Student: The target is an N-acetyltransferase domain-containing protein from Xanthomonadaceae: MSPLIETDRLHLRLLRDDDVDAAGMLALLNEPGFHEFIADRGVRTLEQARDYIHKGPFVSYAANGFGMYVIERREDGAWMGNAGLVRRNGLVHVDIGYALLGDFVGQGYALEAARGVVKHAREVLGIATLCAIVSKGNARSVCLLEKLGFVADGVTRLPGEEEDVLLFLLEKA

The starting nanobody, numbered sequentially like the target, is: QVQLVESGGGLVQAGGSLRLSCAASGFTLSVGIVYWYRQAPGKEREWVAAIILKTNITEYADSVKGRFTISRDNAKNTVYLQMNSLKPEDTAVYYCYVYRSHRYWGQGTQVTVSA

Predicted complex (target, then binder):
């Protein structure tokens, strides 16, 4: 038995089928930064947020044994956002993802969560290579990936998408 | 058709142990997520424990950490909740919940812990 992921300030955990996580997810999916750099998923109600949790993270947990996790601050239990691992059509490697509620941006939390995710992927899941995709113009995310040791690997375009994204790789150290 | 049947509940004195079972029929518990929830009289249903079946990664609520253990037996298509060092506040109906494309709940099994 082990906790999923713990860091100095953070605990990362599975999403649950309850109102707390539905409310957190609803808020996260409607952050202006989420819409700008990721997507507008069209989720506007608690019921839609629960459906999103089932069809995204829960499907991934069941199929892959990993997915996006809740970031909680250990000090006060604050629901801060998501970080985790995604298997995408069109990418060879497992993709790292992270997003924070706006109140938590710019304080090193995303980097801390992402470091915990990288460690978990290697030590628990046995994943040797990770990738990341980043919207052009998302300098904050590029900086974070570089601090994690990711190396730029050109540009790619996901199936069905019209715009290129930046591709980064993290090889086994 | 997927069905979940909980069993193993009952009356036990504080400090005692029980093992709950969640037996699945209509699918194989080789992939999916299994959660244990409980609901005490007059309270909201609360999460207790989880297991990701593909990896056997487990999580526990703080109130049960170190006392409860979730496990599985693939040959019996069953997930277990071993409950040790039981306290009166553990008294509740315990439900297993499985997610596989849809959500499935068992009917629940009563656990009563007397002082």
């Amino acid at each position: 038995m082990s906790p999923l992921i713990e860091t100095d300030r953070l605990h990362l955990r599975l999403l649950r089928d309850d109102d707390v996580d539905a409310a957190g997810m609803l808020a996260l999916l409607n952050e202006p930064g989420f819409h700008e750099f990721i997507a507008d998923r069209g989720v506007r109600t608690l019921e839609q947020a629960r459906d999103y949790i089932h069809k995204g993270p829960f499907v991934s947990y069941a199929a892959n044994g990993f997915g996006m996790y809740v970031i909680e601050r250990r000090e006060d239990g604050a629901w801060m956002g998501n970080a985790g691992l995604v298997r995408r059509n069109g990418l060879v490697h497992v993709d790292i993802g992270y997003a924070l509620l706006g109140d938590f941006v710019g304080q090193g939390y995303a980097l801390e969560a992402a470091r915990g995710v990288v460690k978990h992927a290697r030590e628990v899941l046995g994943i040797a290579t990770l990738c990341a995709i980043v919207s052009k113009g998302n300098a904050r995310s590029v900086c974070l990936l570089e601090k994690l040791g990711f190396v730029a690997d050109g540009v790619t375009r996901l199936p069905g998408e019209e715009e290129d994204v930046l591709l980064f790789l993290l090889e086994k150290a | 058709q997927v069905q979940l049947v909980e069993s193993g509940g009952g009356l036990v004195q504080a400090g005692g142990s029980l093992r709950l079972s969640c037996a699945a029929s209509g699918f194989t518990l080789s992939v999916g997520i299994v959660y244990w929830y409980r609901q005490a009289p007059g309270k909201e249903r609360e999460w207790v424990a989880a297991i990701i079946l593909k990896t056997n990664i487990t999580e526990y609520a703080d109130s049960v950490k170190g006392r409860f253990t979730i496990s599985r037996d693939n040959a019996k298509n069953t997930v277990y909740l071993q409950m040790n060092s039981l306290k009166p506040e553990d008294t509740a109906v315990y439900y297993c919940y499985v997610y596989r494309s849809h959500r499935y709940w068992g009917q629940g099994t009563q656990v009563t812990v007397s002082a």

Tutor: All the structures and binding effects here are computed predictions, with no laboratory measurement behind them.

Student: Is the nanobody's I52L+T55G variant worse at binding than the starting design?

Tutor: Yes, it is predicted to be far worse. In CDR2, I52 originally rests against target L14 and G65, and T55 against that same glycine. The variant has no reliable placement. Shifted branching and a looser backbone may spoil the fit, but the two effects cannot be separated.

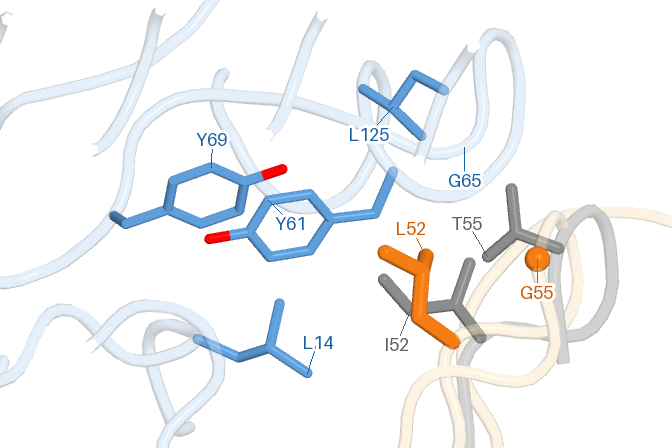
I52L+T55G near target L14, Y61 and G65, with old side chains gray, new ones orange and target residues blue. Dashes in these pictures mark polar contacts in a single prediction; some don't hold up in repeat predictions, and the text doesn't count them.

Student: Does A50E+E59W+Y97K weaken or strengthen the grip?

Tutor: It greatly weakens the predicted grip, leaving no trustworthy bound structure. Beforehand, A50 grazes target L14, E59 hydrogen-bonds to that leucine's backbone, and Y97 bonds to target D17. Putting charge beside a greasy side chain or disturbing either bond could be responsible.

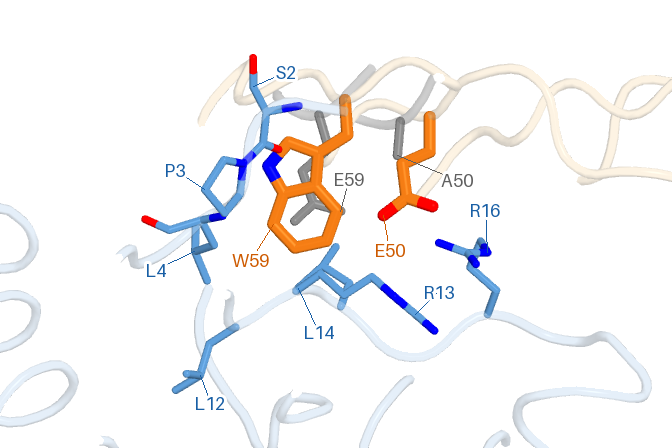
E59W and A50E beside target R13, L14 and R16.

Student: How would binding shift with G32W+T55L?

Tutor: It would be expected to weaken sharply. G32 sits just within reach of target A62, and T55 meets target G65. Tryptophan may simply not fit there, although the variant's position is uncertain and leucine could share the blame.

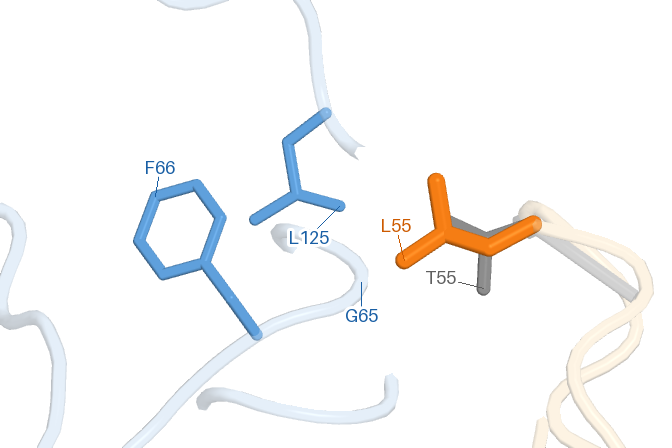
T55L, laid onto the earlier design's pose, near target G65, F66 and L125.

Student: Is I52M worse at binding than the working design?

Tutor: No, they are predicted to be comparable. Methionine keeps isoleucine's contacts with target L14 and G65 and also reaches Y61. This patch seems to accept a flexible hydrophobic chain without rewarding it, so I52 stays.

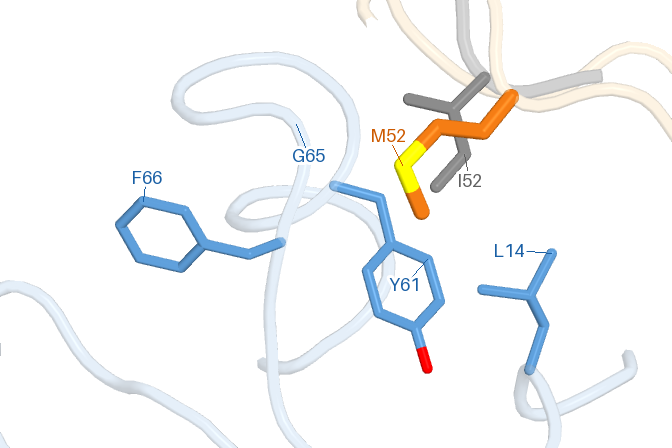
I52M among target L14, Y61 and G65.

Student: Does Y35N loosen or tighten the hold?

Tutor: It loosens the modelled hold. Y35, in CDR1, hydrogen-bonds to the backbone of target L15 and lies against R16 and F58. Asparagine is probably too short to do the same, and no dependable arrangement emerges.

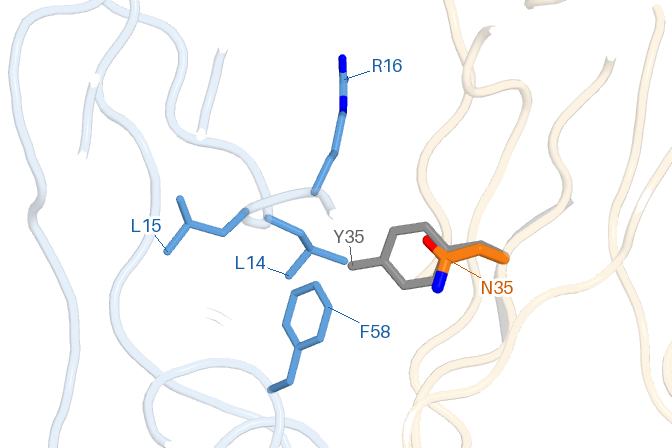
Y35N beside target L15, R16 and F58.

Student: What would happen to binding with Y99F?

Tutor: It would strengthen greatly in the prediction, and this becomes the working design. In CDR3, Y99 bonds to the backbone of target H54 and packs against H54 and F58. Phenylalanine gives up the bond, keeps the packing and adds target V59, while binder R103 loses its own bond to H54. Perhaps this largely nonpolar patch does not repay the cost of stripping water from a hydroxyl.

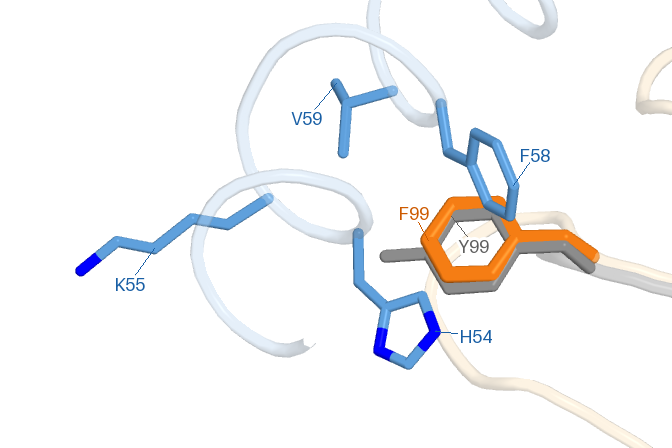
Y99F against target H54, F58 and V59.

Student: Is E59W+R103H a worse binder than the working design?

Tutor: Yes, far worse by prediction, with no convincing placement. E59 normally bonds to the backbone of target L14, and R103 forms a salt bridge with target D17. Bulky tryptophan and mostly neutral histidine seem poor substitutes, though neither is tested alone.

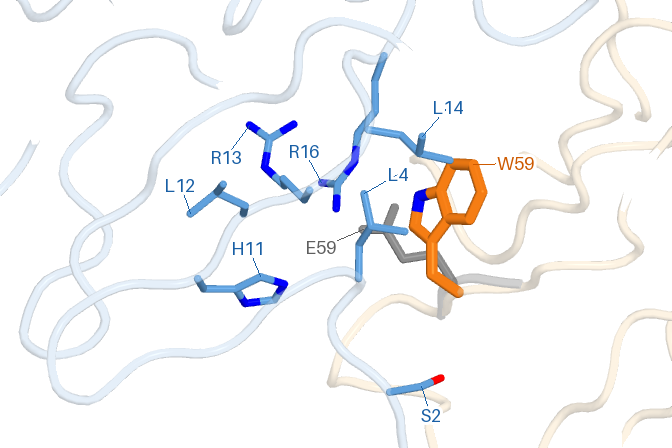
E59W, laid onto the earlier design's pose, near target L4, R13 and L14.

Student: Does T55N weaken or strengthen the grip?

Tutor: Neither, the computed grip is essentially unchanged. Asparagine still rests on target G65 and adds a hydrogen bond to its backbone, which may merely replace a bond to water. T55 stays.

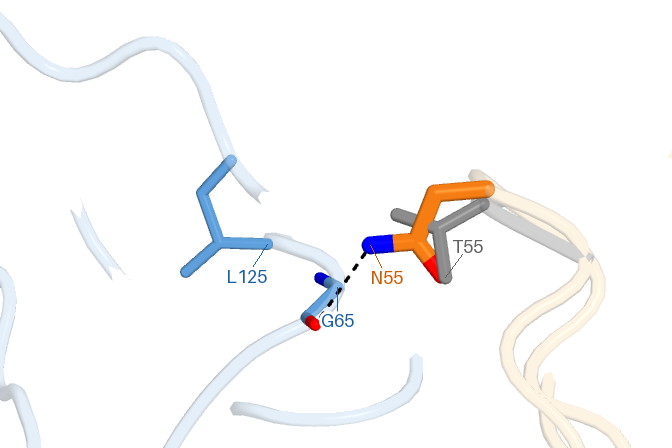
T55N near target G65 and L125.

Student: How would binding respond to V31T?

Tutor: It is not expected to shift. Valine and the similarly shaped threonine both just brush target A62. Binder R103 regains its bond to target H54 without evident benefit, and the change is not adopted.

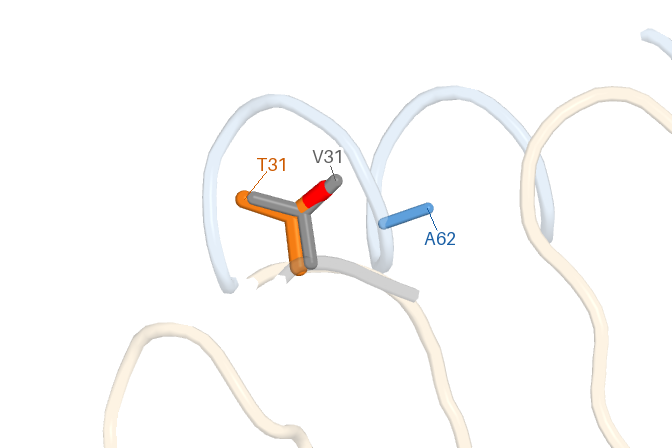
V31T beside target A62.

Student: Is F99Y+R100K worse than the working design?

Tutor: Yes, predicted binding is worse. Tyrosine again bonds to the backbone of target H54, but position 100 loses its faint contact with target A62, and binder R103 loses its salt bridge to target D17. Tyrosine also reaches target V59 here, so that contact alone is unlikely to explain phenylalanine's advantage.

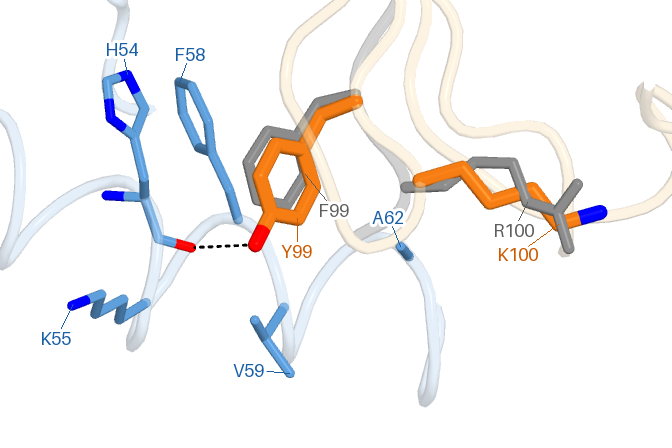
F99Y+R100K near target H54, F58, V59 and A62.

Student: Does I52V+Y97K+F99A loosen or tighten the hold?

Tutor: It loosens the predicted hold considerably. K97 makes a salt bridge with target D17 and bonds to H54, but lacks tyrosine's contact with F58. A99 touches target F58 and Y61 while letting go of H54 and V59, and V52 loses target G65. The new polar contacts probably cannot compensate for the lost packing.

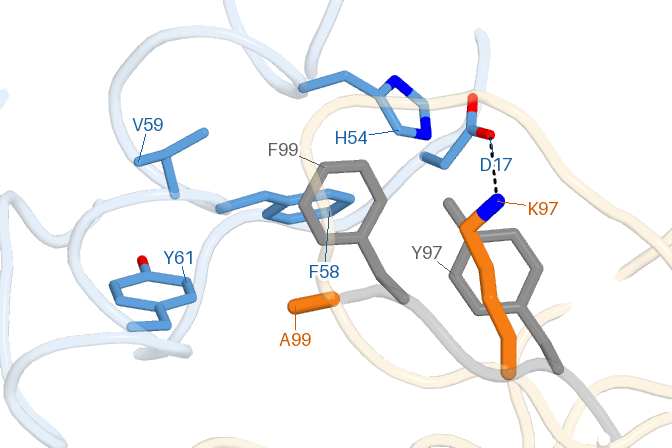
Y97K and F99A near target D17, H54, F58 and Y61.

Student: How would binding shift with I33L+R103K?

Tutor: It is predicted to strengthen, and both changes are carried forward. L33 still lies against target F58 and Y61. K103 keeps the salt bridge to target D17 without arginine's close approach to the positively charged target R50. Binder G32 also gains a backbone-to-backbone hydrogen bond with target A62. Less repulsion, a better-seated CDR1, or both could explain the gain.

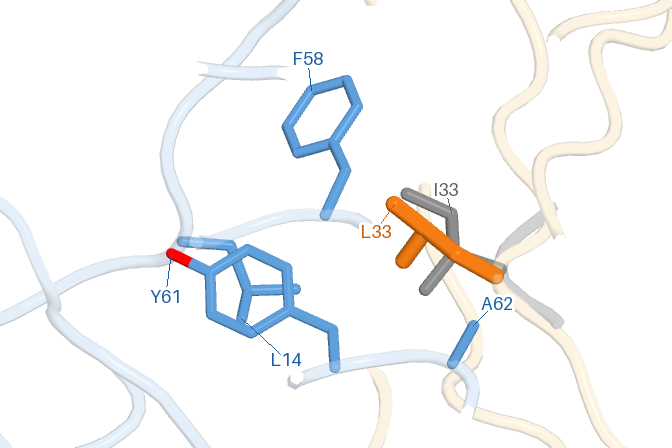
I33L among target F58, Y61 and A62.

Student: Is S101G worse at binding than that design?

Tutor: Yes, it is modelled as worse. Neither residue makes a lasting target contact, yet the bond between binder G32 and target A62 disappears. Glycine may make CDR3 more mobile and unsettle the neighbouring loop.

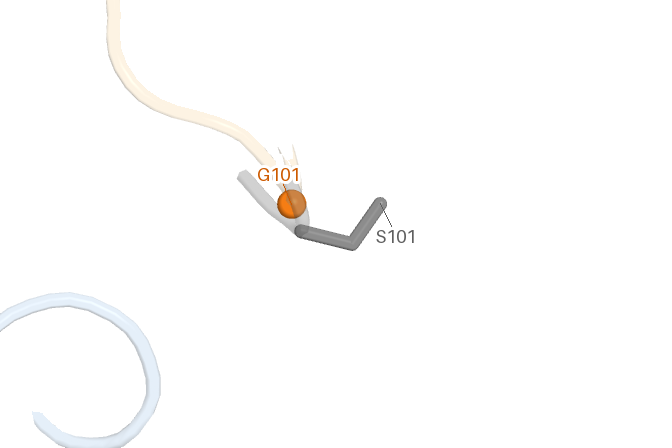
S101G, with no target residue close enough to be drawn.

Student: Does Y35N+K54S weaken or strengthen the grip?

Tutor: It weakens the computed grip severely. N35 loses tyrosine's hold on target L15 and F58. S54 loses lysine's bond to the backbone of target A63 and only skims N64 and G65. Binder Y97 also parts from target D17 and F58. Both replacements look too short, but only Y35N has been seen to hurt on its own.

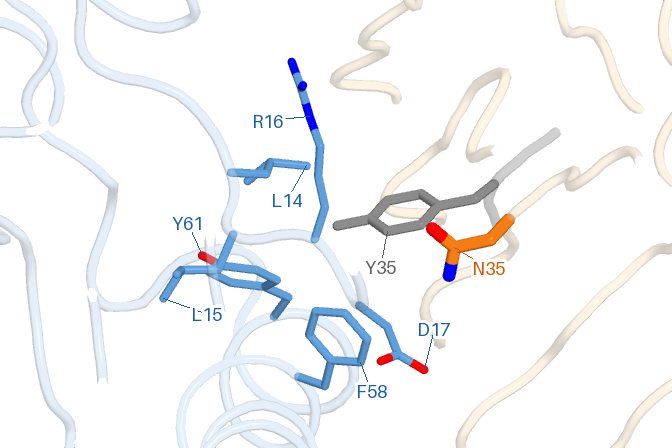
Y35N near target L15, D17 and F58.

Student: What would V31T+N56S+H102E do to binding?

Tutor: It would be expected to strengthen it, and all three join the working design. T31 grazes target A62 as valine does, S56 comes lightly against target S2, and position 102 has no stable contact either way. These contacts do not explain the gain.

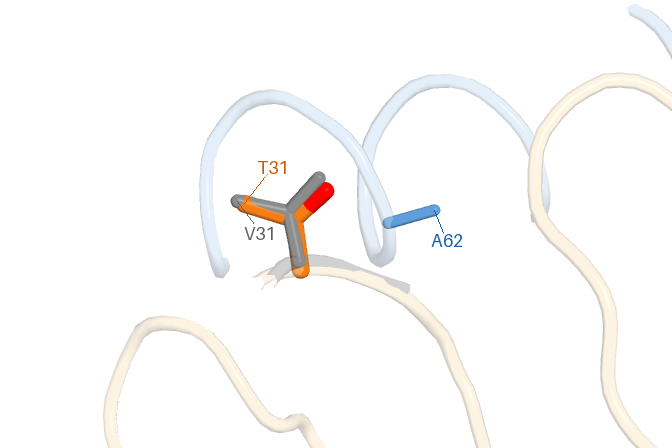
V31T next to target A62.

Student: Is L33P+S56F worse than the working design?

Tutor: Yes, its predicted binding is worse. P33 keeps target Y61 but trades F58 for L14, and F56 loses the light touch on target S2. Binder K54 moves its backbone bond from target A63 to N64, while binder T55 leaves target G65. Proline's rigidity or phenylalanine's bulk may be displacing the loops.

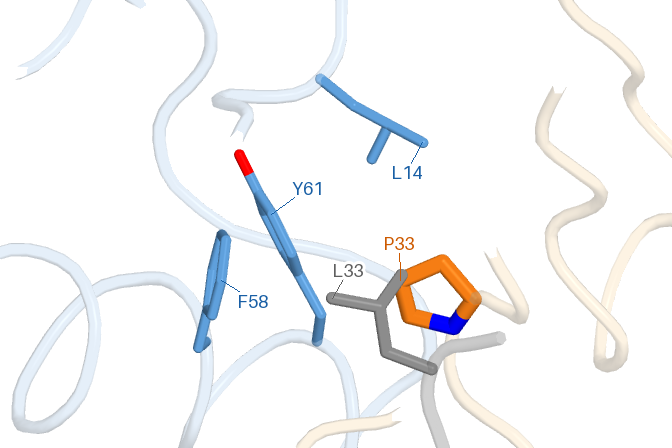
L33P near target L14, F58 and Y61.

Student: Does R100K loosen or tighten the hold?

Tutor: Neither, the modelled hold is about the same, so R100 stays. Both residues are positive and only skirt target V59 and A62. This suggests that tyrosine causes the setback in F99Y+R100K, although the surrounding sequence differs.

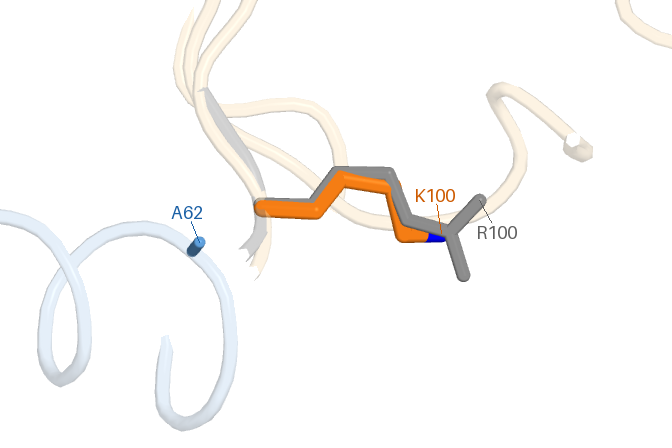
R100K near target A62.

Student: Which design comes out best overall?

Tutor: The one carrying V31T+I33L+N56S+Y99F+H102E+R103K. It is predicted to bind far better than the start, with a confidently modelled interface: QVQLVESGGGLVQAGGSLRLSCAASGFTLSTGLVYWYRQAPGKEREWVAAIILKTSITEYADSVKGRFTISRDNAKNTVYLQMNSLKPEDTAVYYCYVFRSEKYWGQGTQVTVSA

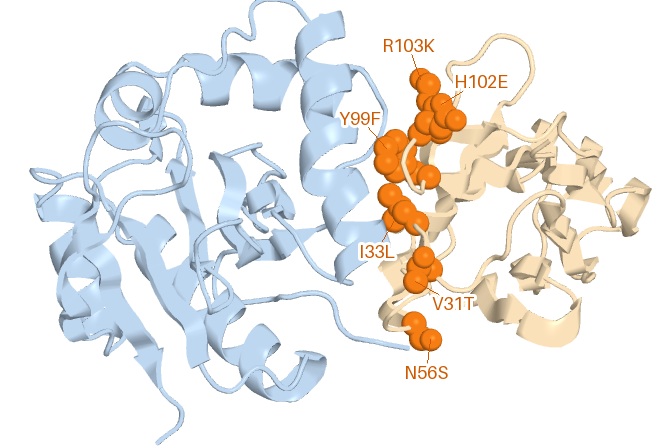
The final complex, with the target pale blue, the binder pale orange and side chains that differ from the start as orange spheres.

Student: What does this target want from a binder?

Tutor: The predictions favor nonpolar side chains against the target helix bearing H54, F58, V59 and Y61. Phenylalanine at binder position 99 has the clearest support, alongside leucine at 33 and isoleucine or methionine at 52. Target D17 is met by binder Y37, Y97 and a positive residue at 103, where lysine stays clear of target R50.

They also favor keeping hydrogen bonds to the target's backbone, from binder G32 to A62, Y35 to L15, K54 to A63 and E59 to L14, though an additional bond is no guarantee of improvement. They argue against asparagine at binder position 35, a hydroxyl on the ring at 99 and glycine at 101. Tryptophan at 32 or 59, proline at 33, lysine at 97 and alanine at 99 also look risky, but those appear only in combination with other changes.